# Designing a minibinder for a ubiquitin-like protein

The target is a ubiquitin-like protein from Clupeocephala.

Target sequence: MTSQRDLDTVNLRLILVSGKTQDFTFSPNDSATDIARHVFENWPAGWEEESVSSPSILRLIFQGRFLHGNVTLGALKLPPGRTTVMHLVARETLPEPNSHGQRNREKTTESSCCLLL

Starting binder: NNHEEEERRAFLDLLDRIEALIELGMRIARRLLRRGSIRGAIRMIRGMRRSIRILIRDYREARAAAQ

The predicted pose of the binder on its target:
Amino acid sequence: MTSQRDLDTVNLRLILVSGKTQDFTFSPNDSATDIARHVFENWPAGWEEESVSSPSILRLIFQGRFLHGNVTLGALKLPPGRTTVMHLVARETLPEPNSHGQRNREKTTESSCCLLL
Amino acid sequence: NNHEEEERRAFLDLLDRIEALIELGMRIARRLLRRGSIRGAIRMIRGMRRSIRILIRDYREARAAAQ
């Protein structure tokens, strides 16, 4: 008699630009697009400052490369039983302010922007 | 020459990823500063350093495996 365990899962550790991480479990059949949608719909606590408006702007980076949206985790030949690290990034095009005038005079008395140097 | 082109492309991809991380992190840090959270903005900048270091490490490991 053979006990069959469902070991067909992939553990990912996603890293944000802030360095925050969260572990997720996926199927080898999940694509990069599926992963982005799942994370968007289950946005971790503590990630509120990095929330995004749509899953479509989320990208995964693995081994220094963006994953194409239809690439599945199974296609990556990941080491079994190990957590795989990927970056999760948002690549938003900077939106133009629609109705807000740009002519306010927040001319800086803010020396603090000089302190970034 | 194909190796040179592949190496150049891989490096350009790394630069693009670094630029994307910096642009995103700075946008978030500026938002935090506007909300009065200087501590949050500094924490974001420190986290960006770690995130970029990991990205560069993953790039180096991927290039070594391709030899």
């Amino acid at each position: 008699m053979t006990s069959q365990r469902d070991l067909d899962t992939v553990n990912l550790r996603l890293i944000l630009v802030s360095g925050k991480t969260q572990d997720f479990t996926f199927s080898p059949n999940d694509s990069a697009t599926d992963i982005a949608r799942h994370v968007f719909e289950n946005w971790p606590a503590g990630w509120e400052e990095e929330s995004v408006s749509s899953p479509s702007i989320l990208r995964l980076i693995f081994q220094g490369r963006f994953l194409h949206g239809n690439v599945t985790l199974g296609a990556l030949k990941l080491p079994p039983g190990r957590t795989t690290v990927m970056h999760l990034v948002a690549r938003e095009t900077l939106p133009e302010p629609n109705s807000h005038g740009q002519r306010n005079r927040e001319k800086t008395t803010e020396s603090s922007c000089c302190l970034l140097l | 020459n194909n190796h040179e082109e592949e190496e150049r492309r891989a490096f350009l991809d790394l630069l693009d990823r670094i630029e994307a991380l910096i642009e995103l992190g700075m946008r978030i840090a500026r938002r935090l500063l506007r909300r009065g959270s200087i501590r949050g903005a500094i924490r974001m900048i420190r986290g960006m350093r770690r995130s970029i270091r990991i990205l560069i490490r993953d790039y180096r490991e991927a290039r070594a495996a391709a030899q």

Every structure and outcome here comes from computation, and none has been measured in an experiment.

## 1. I28Y

Problem: Ile28, in the binder's first helix, rests against the target's Glu50. Does predicted binding go up, down or stay flat after I28Y?

Solution: Up, and this variant becomes the current lead. Tyr28 keeps Glu50 and also reaches the target's Val17, probably because its larger ring can span both loops. The binder's Met48 joins it at Val17, and Arg31 gains a salt bridge to the target's Glu49.

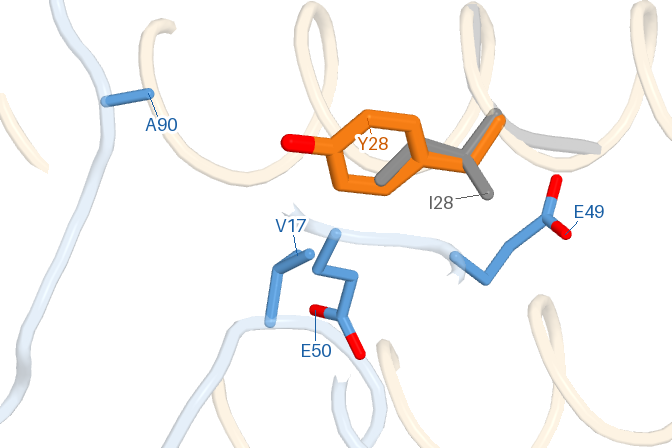
I28Y near the target's Val17, Glu49, Glu50 and Ala90, with the old side chain gray, the new one orange and target residues blue. In every panel, a dashed line is a polar contact in that particular model; the discussion ignores those that don't recur across predictions.

## 2. L14Q, D16K, L24P

Problem: In the first helix, Leu14 grazes the target's Gly64, Asp16 pairs with Arg91, and Leu24 lies against Val17, Val89 and Ala90. Do L14Q, D16K and L24P weaken predicted binding?

Solution: Yes, greatly, and no reliable complex emerges. Proline may disrupt the helix, and lysine puts a positive charge where Arg91 had an acidic partner, but neither effect is isolated.

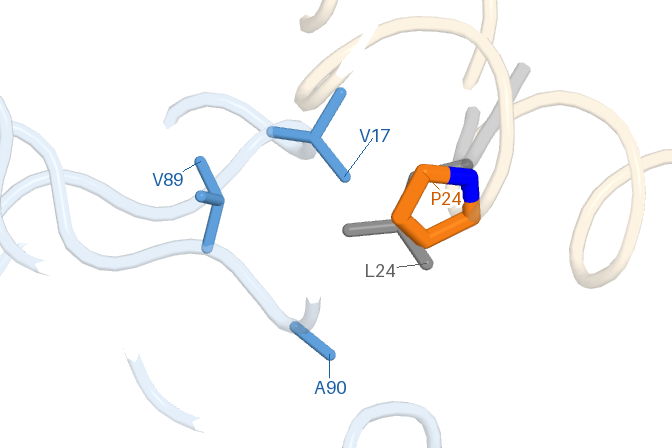
L24P with the target's Val17, Val89 and Ala90.

## 3. A10D, E19D, R31H

Problem: The binder's Ala10 skims the target's Arg65, Glu19 has no lasting partner, and Arg31 holds Glu49 by a salt bridge and a backbone hydrogen bond. Weaker or stronger in the model: the binder with A10D, E19D and R31H?

Solution: Much weaker, with no dependable binding position. Histidine lacks arginine's reach and steady charge, and aspartate favors helices poorly, so any of the mutations could contribute.

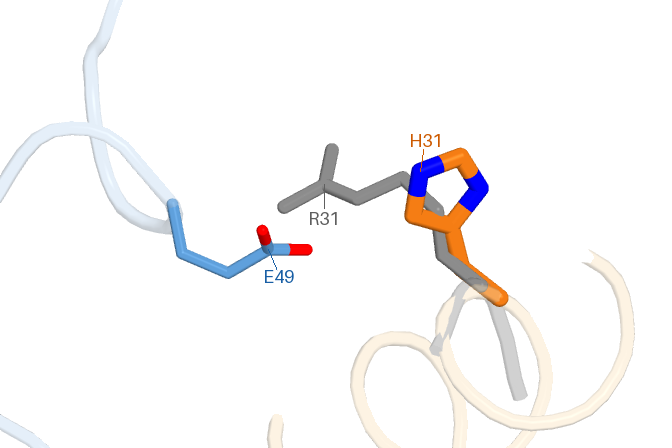
R31H with the target's Glu49.

## 4. A20L, L21M, L24I

Problem: Midway along the first helix, Ala20 just reaches the target's Arg91. Leu21 and Leu24 both touch Val17 and Val89, and Leu24 also meets Ala90. Which way does predicted binding move after A20L, L21M and L24I?

Solution: Up, and all three mutations enter the lead. The binder repositions, with Leu20 against the target's Phe66, Met21 against Val17 and His87, and Ile24 against Val17. Better hydrophobic packing may outweigh the loss of the binder's Asp16 bridge to Arg91 and Tyr28 contact with Val17. The binder's Arg17 also stops crowding the like-charged Arg91.

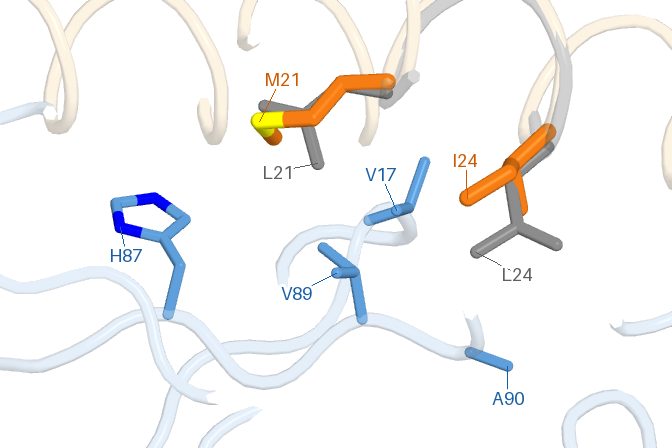
L21M and L24I with the target's Val17, His87, Val89 and Ala90.

## 5. E6W, A10R, R27M

Problem: Early in the first helix, Glu6 and Ala10 brush the target's Arg65, while Arg27 leans on Leu94. Is a binder with E6W, A10R and R27M expected to be weaker?

Solution: Yes, far weaker. Met27 keeps Leu94, but Trp6 and Arg10 find no stable partner. The binder shifts, losing Arg31's hold on the target's Glu49 and Met48's backbone hydrogen bond to Val17. Extra positive charge near Arg65 is one possible cause.

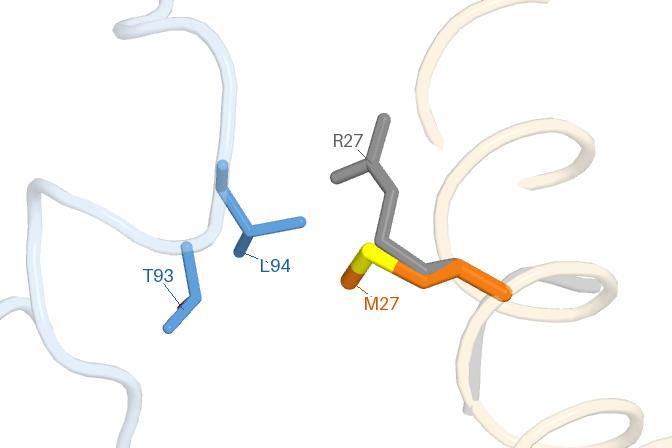
R27M with the target's Thr93 and Leu94.

## 6. R27M, Y28N, S51F

Problem: The binder's Arg27 touches the target's Leu94, and Tyr28 touches Glu50. Ser51, in the second helix, sits against Val17 and hydrogen bonds to His87 and the Leu16 backbone. Do R27M, Y28N and S51F make predicted binding weaker or stronger?

Solution: Far weaker, and the model cannot place the binder with confidence. Phenylalanine may be too bulky for serine's snug site, though losing the tyrosine ring or Arg27 could also matter.

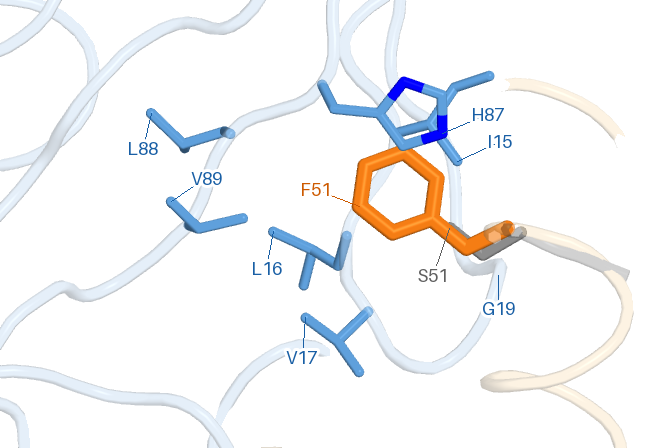
S51F among target residues including Ile15, Leu16, Val17 and His87.

## 7. L20A

Problem: The binder's Leu20 lies against the target's Phe66. Up, down or flat: computed binding after L20A?

Solution: Down. Ala20 touches Arg91 instead, and the binder's Asp13 loses its salt bridge to the target's Arg65. This single reversal shows that Leu20 contributes in the current lead, probably by covering an aromatic surface that alanine cannot reach.

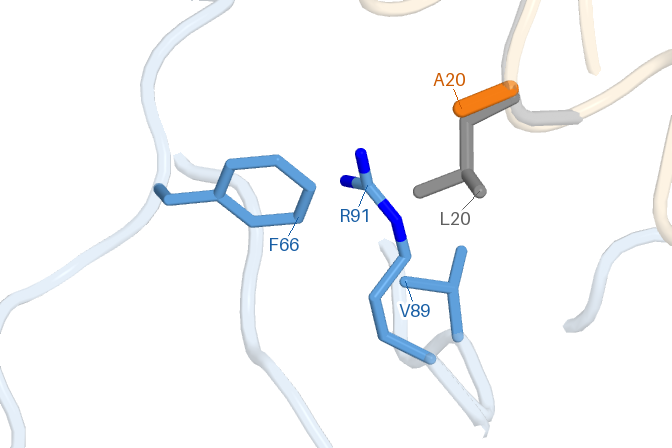
L20A with the target's Phe66, Val89 and Arg91.

## 8. I24L, Y28R, S51A

Problem: The binder's Ile24 contacts the target's Val17, Tyr28 contacts Glu50, and Ser51 hydrogen bonds to Leu16 and His87. Would I24L, Y28R and S51A give a weaker binder in the model?

Solution: Not weaker, just about equivalent, so the lead stands. Leu24 keeps Val17, while Ala51 retains only the backbone bond to His87. Arg28 touches Glu50 and bonds to the Glu49 backbone as the binder's Arg31 and Arg35 let go of Glu49. Gains and losses may cancel, and the serine hydroxyl appears dispensable in this combination.

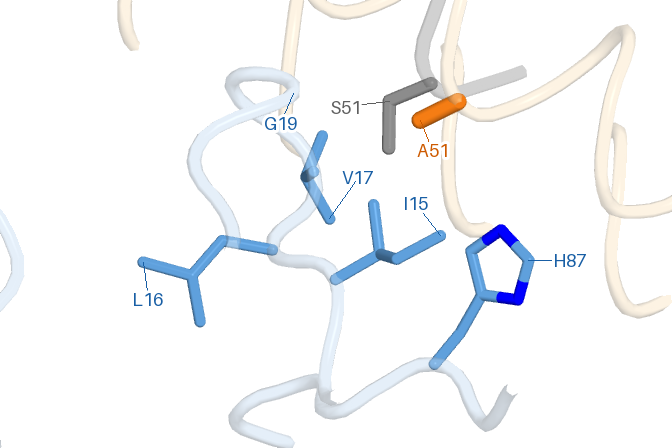
S51A with the target's Ile15, Leu16, Val17, Gly19 and His87.

## 9. D16E

Problem: In the current lead, Asp16 has no consistent target partner. Weaker or stronger, by prediction: the binder with D16E?

Solution: Neither. Glu16 carries the same charge and is equally unengaged. Elsewhere, the binder's Leu55 meets the target's Ile61 and Asp58 bonds to the Gln63 backbone, perhaps offsetting the loss of Asp13's bridge to Arg65.

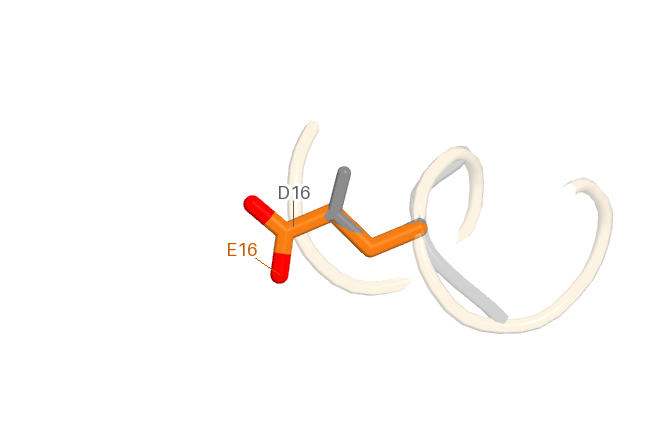
D16E, with no target residue near enough to draw.

## 10. R35Y

Problem: Arg35, late in the first helix, forms a salt bridge with the target's Glu49. What happens to predicted binding after R35Y?

Solution: It drops sharply. Tyr35 makes no lasting contact and the binder moves, losing Arg31's bridge to Glu49 and Leu55's contact with the target's His87. A neutral ring probably suits this acidic loop poorly, and the movement may add to the cost.

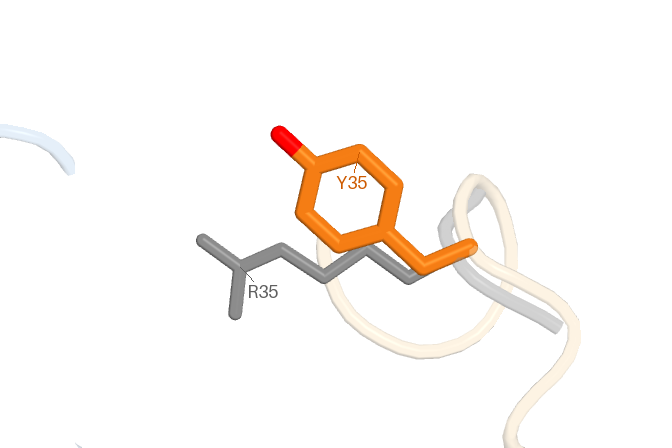
R35Y, with no target residue in drawing range.

## 11. A10L

Problem: The binder's Ala10 lies at the edge of the target's Arg65. Does A10L weaken modelled binding?

Solution: No, it stays about level. Leu10 does settle against Arg65, but covering a flexible, charged side chain at the rim probably earns little.

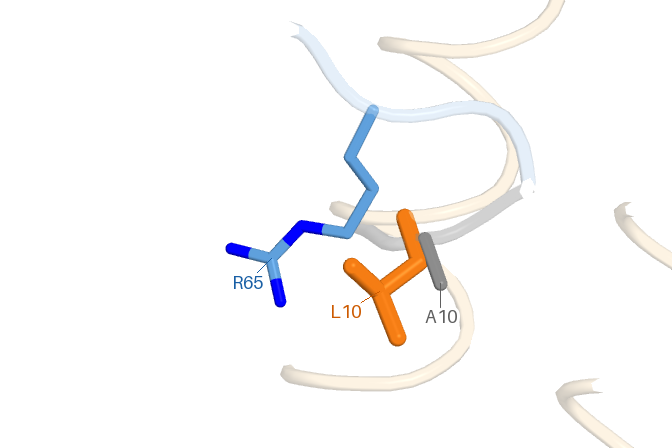
A10L with the target's Arg65.

## 12. L32F, R35K, M44L

Problem: The binder's Leu32 rests on the target's Glu49, Arg35 pairs with that same residue, and Met44 in the second helix touches Ser18. With L32F, R35K and M44L, is predicted binding weaker or stronger?

Solution: Neither. Phe32 and Leu44 keep their predecessors' contacts. Lys35 has no regular partner, and the binder loses both Arg31's bridge to Glu49 and Met48's backbone bond to Val17. Broken Glu49 bridges alone therefore seem not to explain the R35Y result. Keeping a positive charge may help, or the other mutations may compensate.

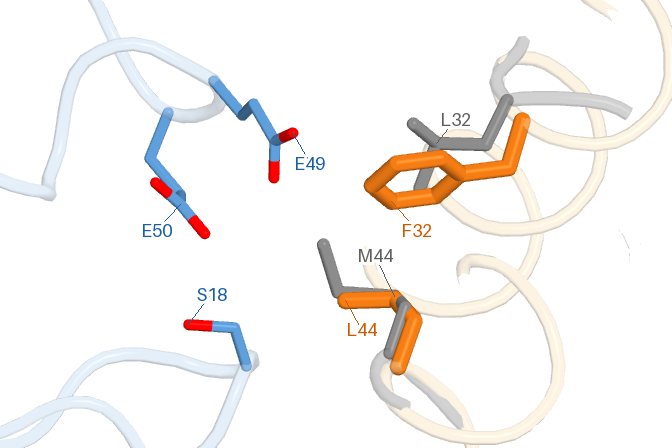
M44L and L32F with the target's Ser18, Glu49 and Glu50.

## 13. L20H

Problem: The binder's Leu20 covers part of the target's Phe66. Is predicted binding up, down or flat after L20H?

Solution: Down, by a lot. His20 only skims Gly64 and Arg65, and the displaced binder loses the contacts of Ile24 and Met48 with the target's Val17. Together with L20A, this suggests the site needs a side chain that is both sizeable and nonpolar.

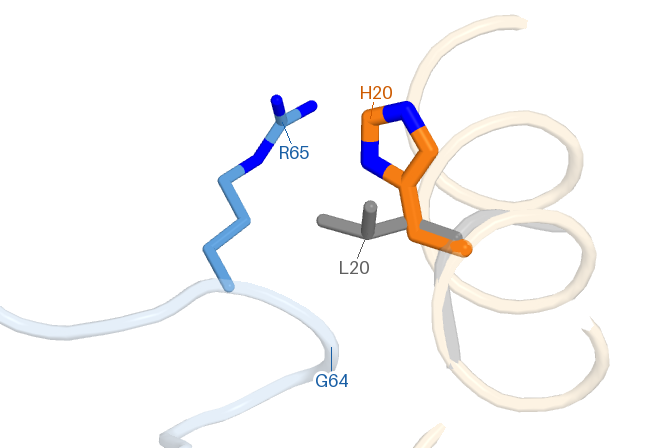
L20H with the target's Gly64 and Arg65.

## 14. R50Y

Problem: Arg50, in the second helix, makes glancing contact with the target's Gly19. Is the R50Y variant expected to bind more weakly?

Solution: No, about equally. Tyr50 meets Gly19 just as lightly, so side chain chemistry probably matters little here.

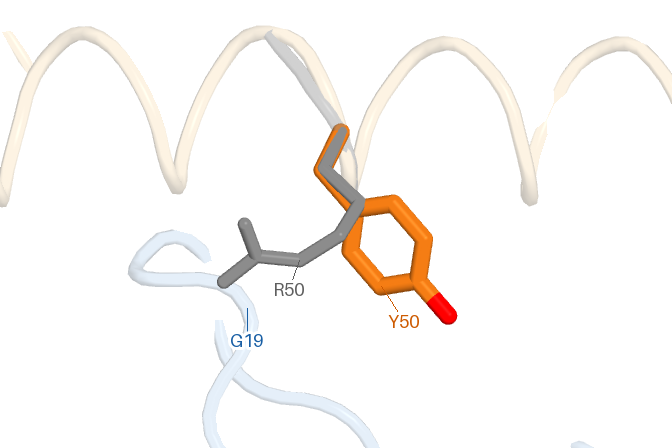
R50Y with the target's Gly19.

## 15. A10I

Problem: The binder's Ala10 only brushes the target's Arg65. Weaker or stronger in the calculation: the binder with A10I?

Solution: Neither. Ile10 remains at the fringe of Arg65. As with leucine, extra hydrophobic bulk seems to find little to bury.

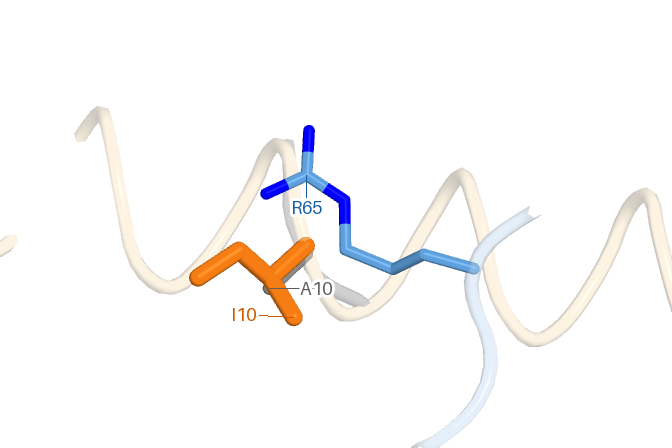
A10I with the target's Arg65.

## 16. L14A, G47E, L55E

Problem: The binder's Leu14 grazes the target's Gly64. In the second helix, Gly47 passes close to Val17, Ser18 and Gly19, and Leu55 rests on His87. Where does predicted binding go after L14A, G47E and L55E?

Solution: Far down, with no trustworthy arrangement of the two proteins. Glutamate may crowd the space that glycine leaves, or bury a charge in place of Leu55. The three effects cannot be separated.

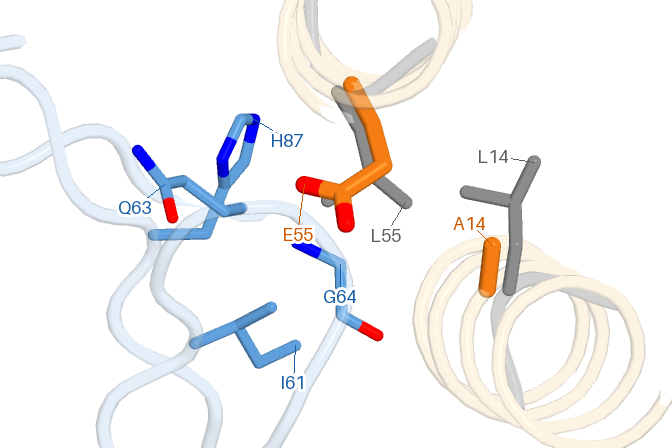
L55E and L14A with the target's Ile61, Gln63, Gly64 and His87.

## 17. R17A, M21L, I24L

Problem: In the first helix, Arg17 lies against the target's Ile61 and Phe66, Met21 against Val17 and His87, and Ile24 against Val17. Do R17A, M21L and I24L make for a weaker binder in the model?

Solution: Not weaker; stronger, in fact, and this becomes the lead. Ala17 keeps Ile61 and Phe66, Leu21 makes only light contact, and Leu24 adds Val89. The binder's Asp13 presses against the target's Arg65, Leu14 forms a backbone hydrogen bond with Gly64, and Asp16 regains Arg91. Removing a long cation near two target arginines may let the helix sit closer, though no variant tests R17A alone.

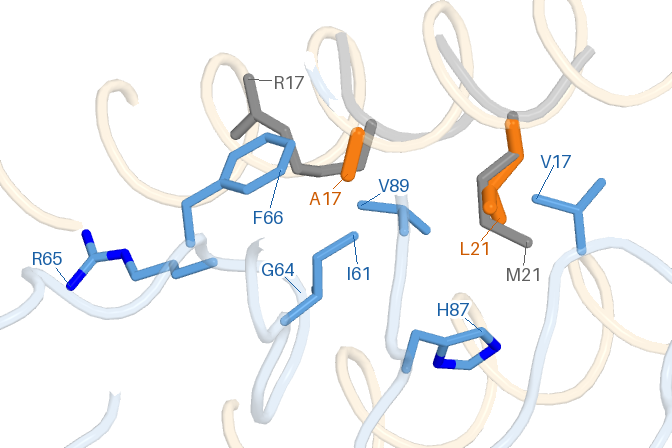
R17A and M21L among target residues including Val17, Ile61, Phe66, His87 and Val89.

## What the target wants

The best design is variant 17, predicted to bind far better than the starting binder. It carries R17A, A20L and I28Y, with positions 21 and 24 back to leucine.

Final binder: NNHEEEERRAFLDLLDAIELLIELGMRYARRLLRRGSIRGAIRMIRGMRRSIRILIRDYREARAAAQ

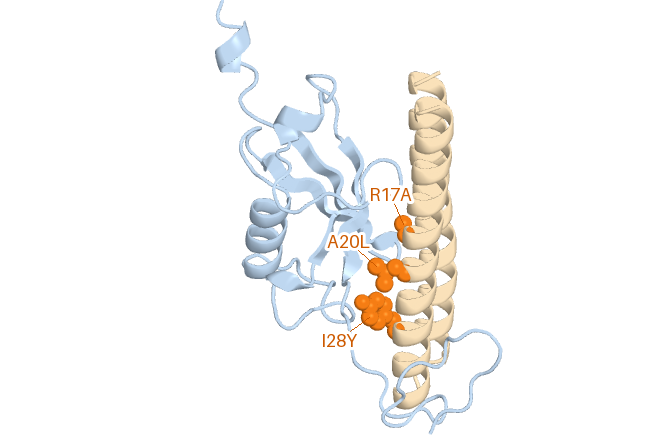
The final complex, with the target pale blue, the binder pale orange and side chains that differ from the start as orange spheres.

The predictions favor nonpolar coverage of the target's Val17, Ile61, Phe66 and Val89. The clearest evidence is for binder Leu20 against Phe66 and Tyr28 across Val17 and Glu50. Ala17 and Leu24 complete this face, though their support comes from combined mutations.

Around it, the modelled interface pairs opposite charges: binder Asp13 and Asp16 with the target's Arg65 and Arg91, and binder Arg31 and Arg35 with Glu49. Individual bridges can be lost without an evident penalty.

The second helix fits closely along the target's Ile15 to Gly19 and His87. The predictions are consistent with small residues at binder positions 47 and 51 and nonpolar ones at 44, 48, 54 and 55. Extra hydrophobic bulk at 10 or tyrosine at 50 adds little.

The calculations argue most directly against alanine or histidine at binder position 20 and tyrosine at 35. Proline at 24, histidine at 31, phenylalanine at 51 and glutamate at 47 or 55 are also suspect, though each appears only alongside other mutations.